A minibinder against a bacterial SCP2 domain-containing protein

The surface covered by the binder was a largely helical face of a bacterial SCP2 domain-containing protein, where a hydrophobic patch lay between positively charged side chains. The 87-residue binder met it mainly with its first and third helices. All structures and binding effects described here were computed, and none was tested experimentally.

Target sequence: MVKRTIHGGPPAAHAIEHLADTVHADPALLHRGRFVDLEWLWEIGETPYHVRIQNGFIAELVRGPVLMRSWVFAIRGPVESWERFWAPVPKPGWHDLFAMTRTGRATVEGELQPLMANLRYFKDVLAAPRAMEDH

Starting binder sequence: DEEEEEKAYRAFRSFLRETLEEAVYEYGFPGFVFEDDDDFGGLTEDDIDSLYRQFKRYLRRNPGVRSLQSRLEVLIKLARRVLKRKQ

Target residues F98, L112, M116 and L119 formed the core of the patch, with R102 on one flank and R120 and K123 on the other. Each round made one mutation in the current lead, the best binder so far, and compared the variant with it.

Round 1 made L68F in helix 3, where the leucine had packed against target V108 and L112. The variant was predicted to bind better and became the current lead. The phenylalanine kept those contacts and also reached target F98 and T101, suggesting that the larger ring filled the hydrophobic surface more completely. Elsewhere, binder Y27 gained a hydrogen bond to target R102, while binder E26 lost its salt bridge to that arginine.

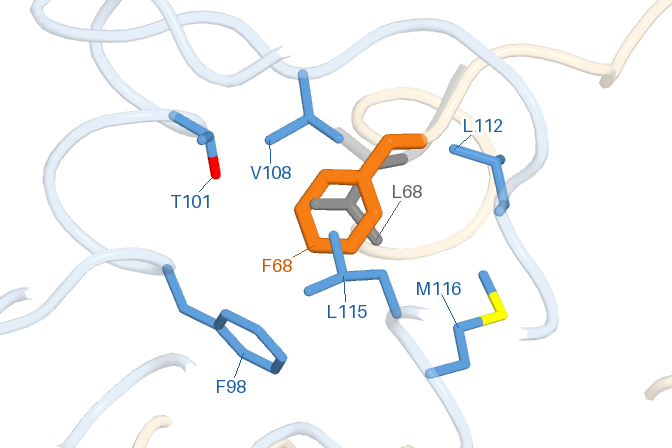
L68F near target F98, T101, V108 and L112, with the old side chain in gray, the new one in orange and target residues in blue. Here and below, any dashes link polar atoms that lie close in one sampled model; the discussion ignores those that don't recur across predictions.

Round 2 tested R71Q, also in helix 3, replacing an arginine that grazed target L112 and M116. Predicted binding was about the same, so the lead was retained. Glutamine brushed the same residues, and the positive charge appeared to contribute little.

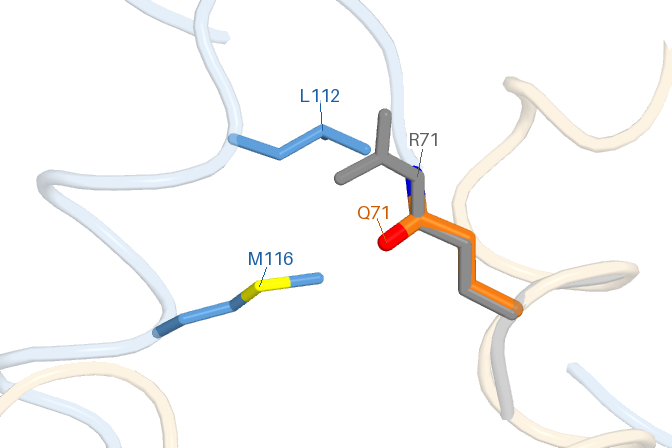
R71Q beside target L112 and M116.

In round 3, E21A removed a helix 1 glutamate that only lightly touched target R120. This variant was predicted to bind far worse. Alanine made no consistent target contact. So faint a contact hardly explained the loss, although E21 had formed a salt bridge with R120 in the starting model, and that attraction may still have mattered.

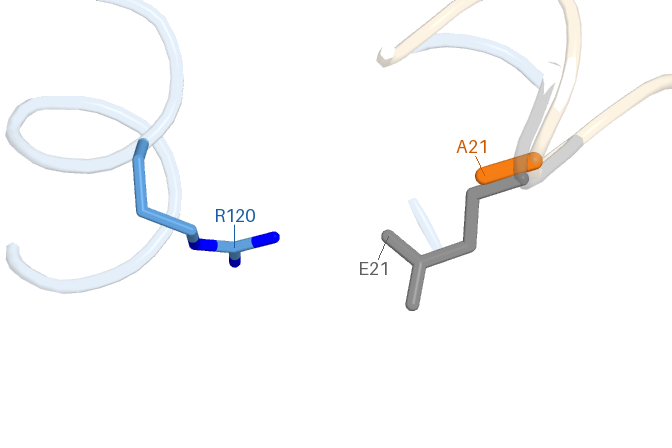
E21A beside target R120.

Round 4 introduced Q69R in helix 3, where the glutamine just reached target T101 and R102. Much worse binding was predicted, and the binder could not be placed reliably. Setting a long, positive side chain beside R102 may have caused repulsion or crowding.

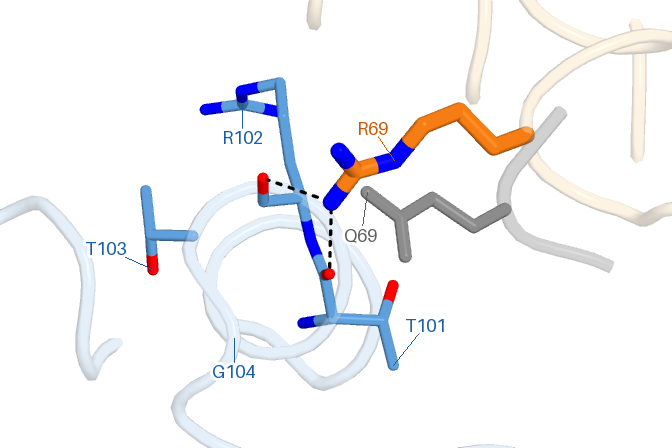
Q69R near target T101, R102, T103 and G104.

Round 5 shortened a helix 1 side chain with E18D. The glutamate had packed against target F98, L119 and K123 and formed salt bridges with R120 and K123. The variant was predicted to bind much worse. Aspartate preserved the packing and the bridge to K123 but lost the one to R120. The position apparently needed reach as well as negative charge.

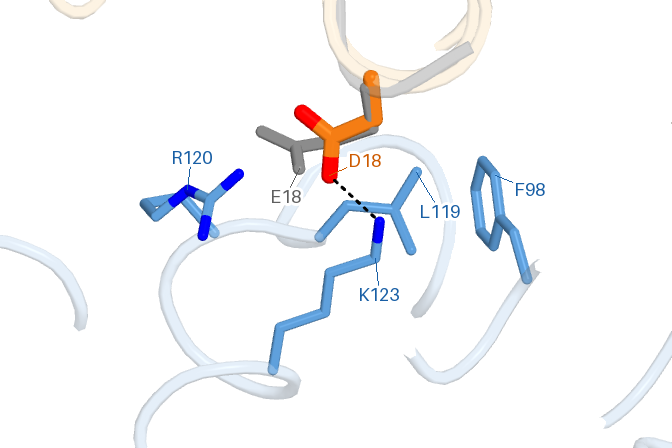
E18D among target F98, L119, R120 and K123.

The neighboring threonine, in marginal contact with target F98, was changed by T19F in round 6. Predicted binding was far worse, and no dependable bound arrangement emerged. There may have been too little room for a ring, though the contacts did not establish a cause.

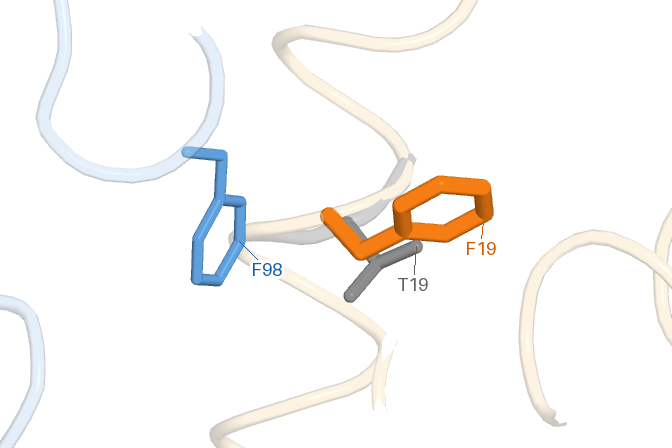
T19F beside target F98.

Round 7 made E22Y in helix 1. The glutamate had packed against target F98 and A99, hydrogen-bonded to H95 and formed a salt bridge with R102, but it also lay near the negatively charged target D96. The variant was predicted to bind better and took over as the current lead, now carrying L68F/E22Y. Tyrosine packed against F98, A99 and R102 and hydrogen-bonded to R102. Broader packing and relief of the repulsion from D96 probably outweighed the lost salt bridge and H95 bond. Elsewhere, binder S14 gained a hydrogen bond to the backbone of target A117, and binder Q69 hydrogen-bonded to T101 and packed against R102, while binder L72 lost contact with R102.

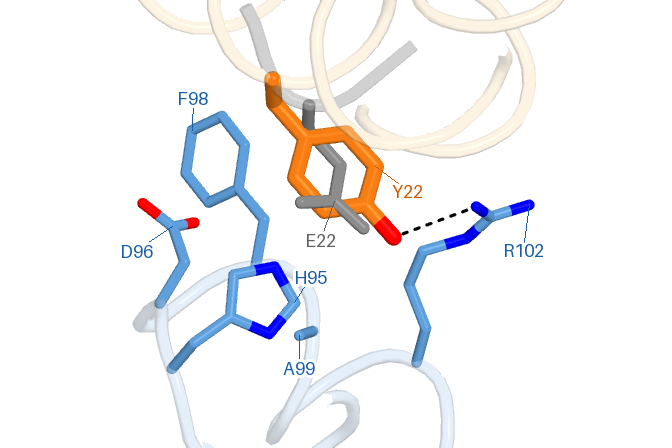
E22Y among target H95, D96, F98, A99 and R102.

Round 8 tested A11Y, at a helix 1 alanine nestled against target Q113, M116 and A117. The prediction was for much worse binding. Tyrosine still touched Q113 and A117 but no longer M116. The small methyl group had probably allowed a close approach that the ring obstructed.

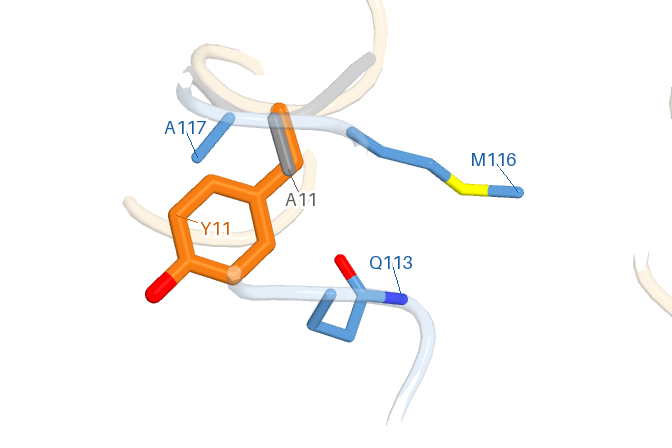
A11Y against target Q113, M116 and A117.

In round 9, D37E lengthened a loop aspartate that formed a salt bridge with target R32. The variant was predicted to bind about as well as the lead and was not kept. Glutamate rested against R32 without the bridge, suggesting that this peripheral ion pair added little.

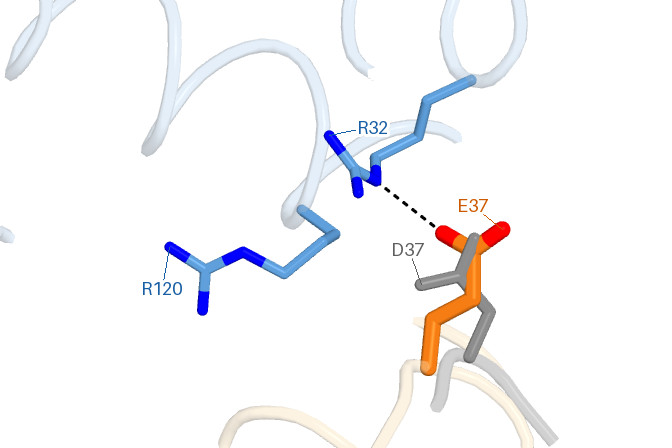
D37E near target R32 and R120.

Round 10 introduced I76F in helix 3, where the isoleucine packed against target R102. The variant was predicted to bind far worse, and its position on the target was uncertain. The compact, branched isoleucine may have fitted a space that a rigid ring could not.

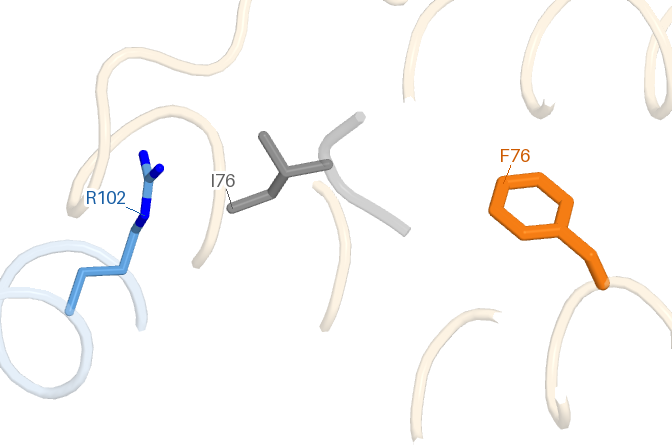
I76F beside target R102, with the variant laid onto the lead's pose.

Round 11 replaced the same isoleucine with lysine, I76K. Here too, predicted binding was much worse. The lysine put a positive charge near target R102, which lost its hydrogen bond with binder Y27 and its salt bridge with binder E73. Repulsion probably disturbed this group of contacts. Together, the substitutions suggested that position 76 needed both modest size and nonpolar character.

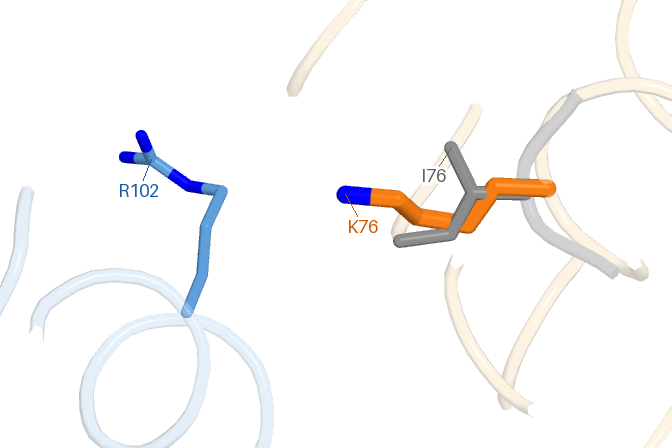
I76K beside target R102.

Round 12 made E18F, replacing the glutamate that lay along target F98 and L119 and paired with R120 and K123. Far worse binding was predicted, with no trustworthy placement of the binder. A ring might have suited the hydrophobic neighbors, but it could form neither salt bridge, a likely reason for the loss.

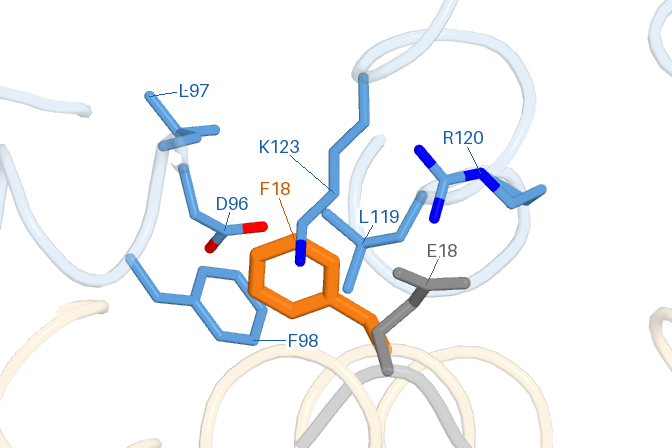
E18F near target D96, F98, L119, R120 and K123, with the variant laid onto the lead's pose.

Round 13 tested A8R early in helix 1, where the alanine scarcely touched target Q113. Predicted binding was essentially unchanged, and the lead stood. Arginine made similarly slight contact, as expected at an edge where a long side chain can extend into solvent.

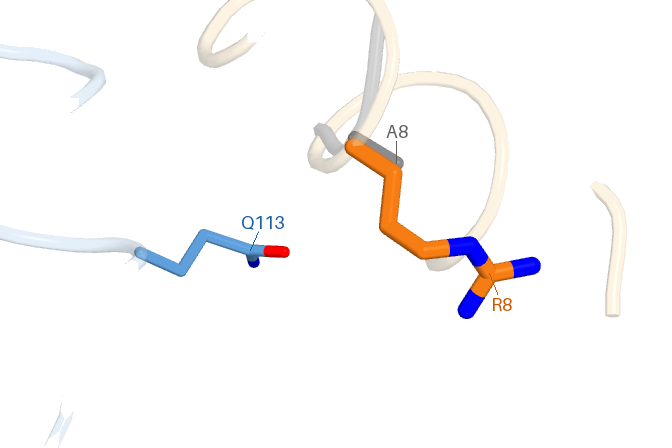
A8R near target Q113.

In round 14, E73D shortened a helix 3 glutamate that formed a salt bridge with target R102. The variant was predicted to bind about equally well and was set aside. Aspartate only skimmed R102, while binder Q69 gained a hydrogen bond to that residue's backbone. Either the new bond compensated or the bridge had mattered little.

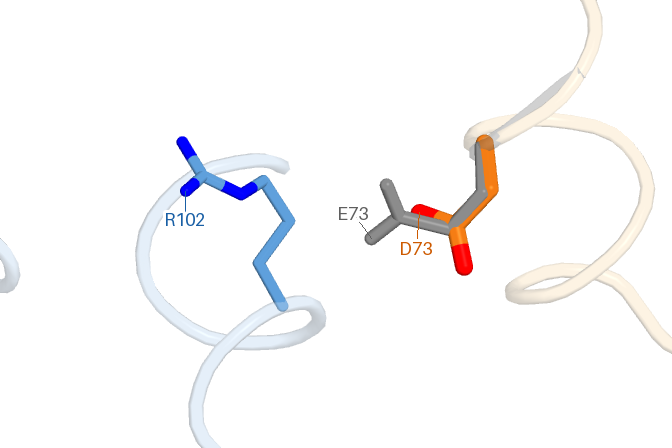
E73D beside target R102.

Round 15 added a hydroxyl group with F68Y, where the phenylalanine packed against target F98, T101, V108 and L112. The variant was predicted to bind much worse and yielded no reliable complex. Burying a hydroxyl without a hydrogen-bond partner is costly, which could explain why a site that accepted leucine and preferred phenylalanine disfavored tyrosine.

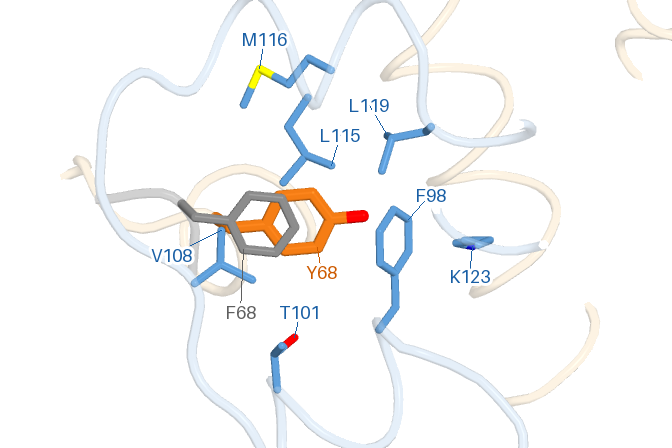
F68Y near target F98, T101, V108, L115 and M116, with the variant laid onto the lead's pose.

Round 16 reversed a charge with R66E, at a loop arginine that grazed target L112. Binding was predicted to be neither better nor worse, so the arginine stayed. Glutamate made equally faint contact, and with no charged target partner, the sign of the charge seemed unimportant.

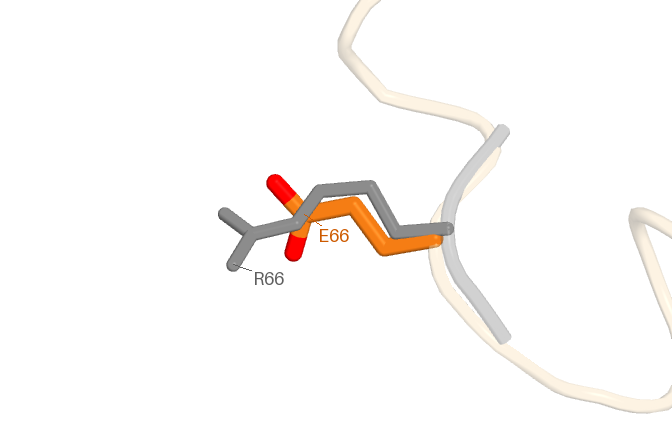
R66E, with no target residue close enough to be drawn.

Round 17 introduced E18V at the glutamate that bridged target R120 and K123. Predicted binding was far worse, and the binder's placement was unresolved. Valine offered neither charge nor length. Taken with aspartate and phenylalanine, it suggested that this position required a carboxylate able to reach both basic residues.

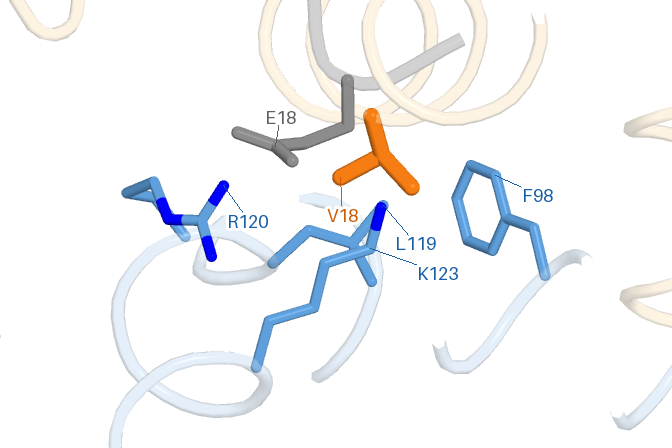
E18V near target F98, L119, R120 and K123, with the variant laid onto the lead's pose.

Round 18 repeated Q69R, this time in the L68F/E22Y lead, where the glutamine hydrogen-bonded to target T101 and packed against T101 and R102. Once more the variant was predicted to bind much worse, without a convincing bound arrangement. The same result in both backgrounds pointed to the arginine's charge or bulk beside R102, beyond any loss of the hydrogen bond.

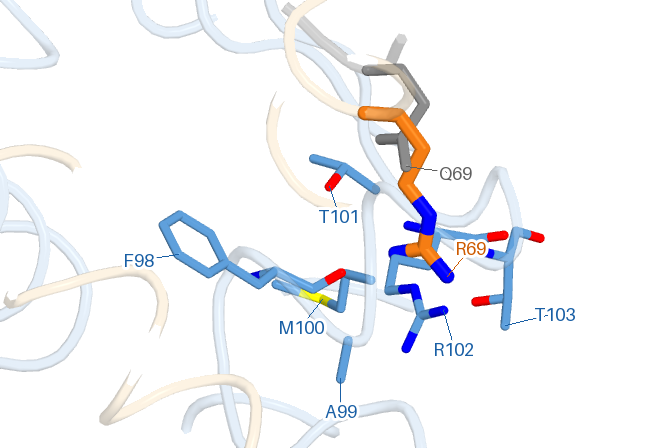
Q69R near target F98, T101 and R102, with the variant laid onto the lead's pose.

Round 19 made Y25E in helix 1, where the tyrosine packed against target H95. Little change in binding was predicted, and the mutation was not adopted. Glutamate hardly reached H95, implying that this packing at the rim was dispensable.

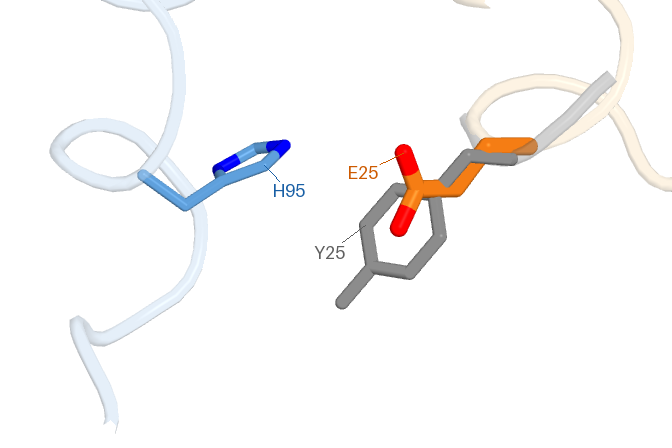
Y25E beside target H95.

The best design overall was L68F/E22Y. It was predicted to bind better than the starting design, and its interface was modeled with confidence.

Final binder sequence: DEEEEEKAYRAFRSFLRETLEYAVYEYGFPGFVFEDDDDFGGLTEDDIDSLYRQFKRYLRRNPGVRSFQSRLEVLIKLARRVLKRKQ

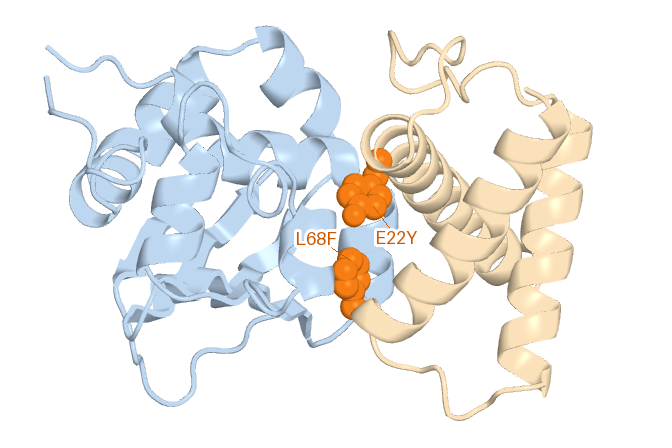
The final complex, with the target in pale blue, the binder in pale orange and the side chains changed by L68F/E22Y as orange spheres.

Against this target, the predictions favored nonpolar packing in the center and well-matched polar groups on the flanks. Binder position 68 did best with phenylalanine against target F98, T101, V108 and L112, and position 11 with a small alanine against M116 and its neighbors. Binder F15 and L72 also covered the patch, but were never varied. Toward target R120 and K123, the predictions favored glutamate at binder positions 18 and 21, with length as well as charge mattering at 18. Around target R102, they favored tyrosine at binder position 22, neutral glutamine at 69 and compact isoleucine at 76.

The changes to avoid were positive charge at binder positions 69 and 76, large rings at 11, 19 and 76, a ring hydroxyl at 68, and loss of either glutamate at 18 or 21. Positions 8, 25, 37, 66, 71 and 73 tolerated the substitutions tried, with no predicted gain in binding.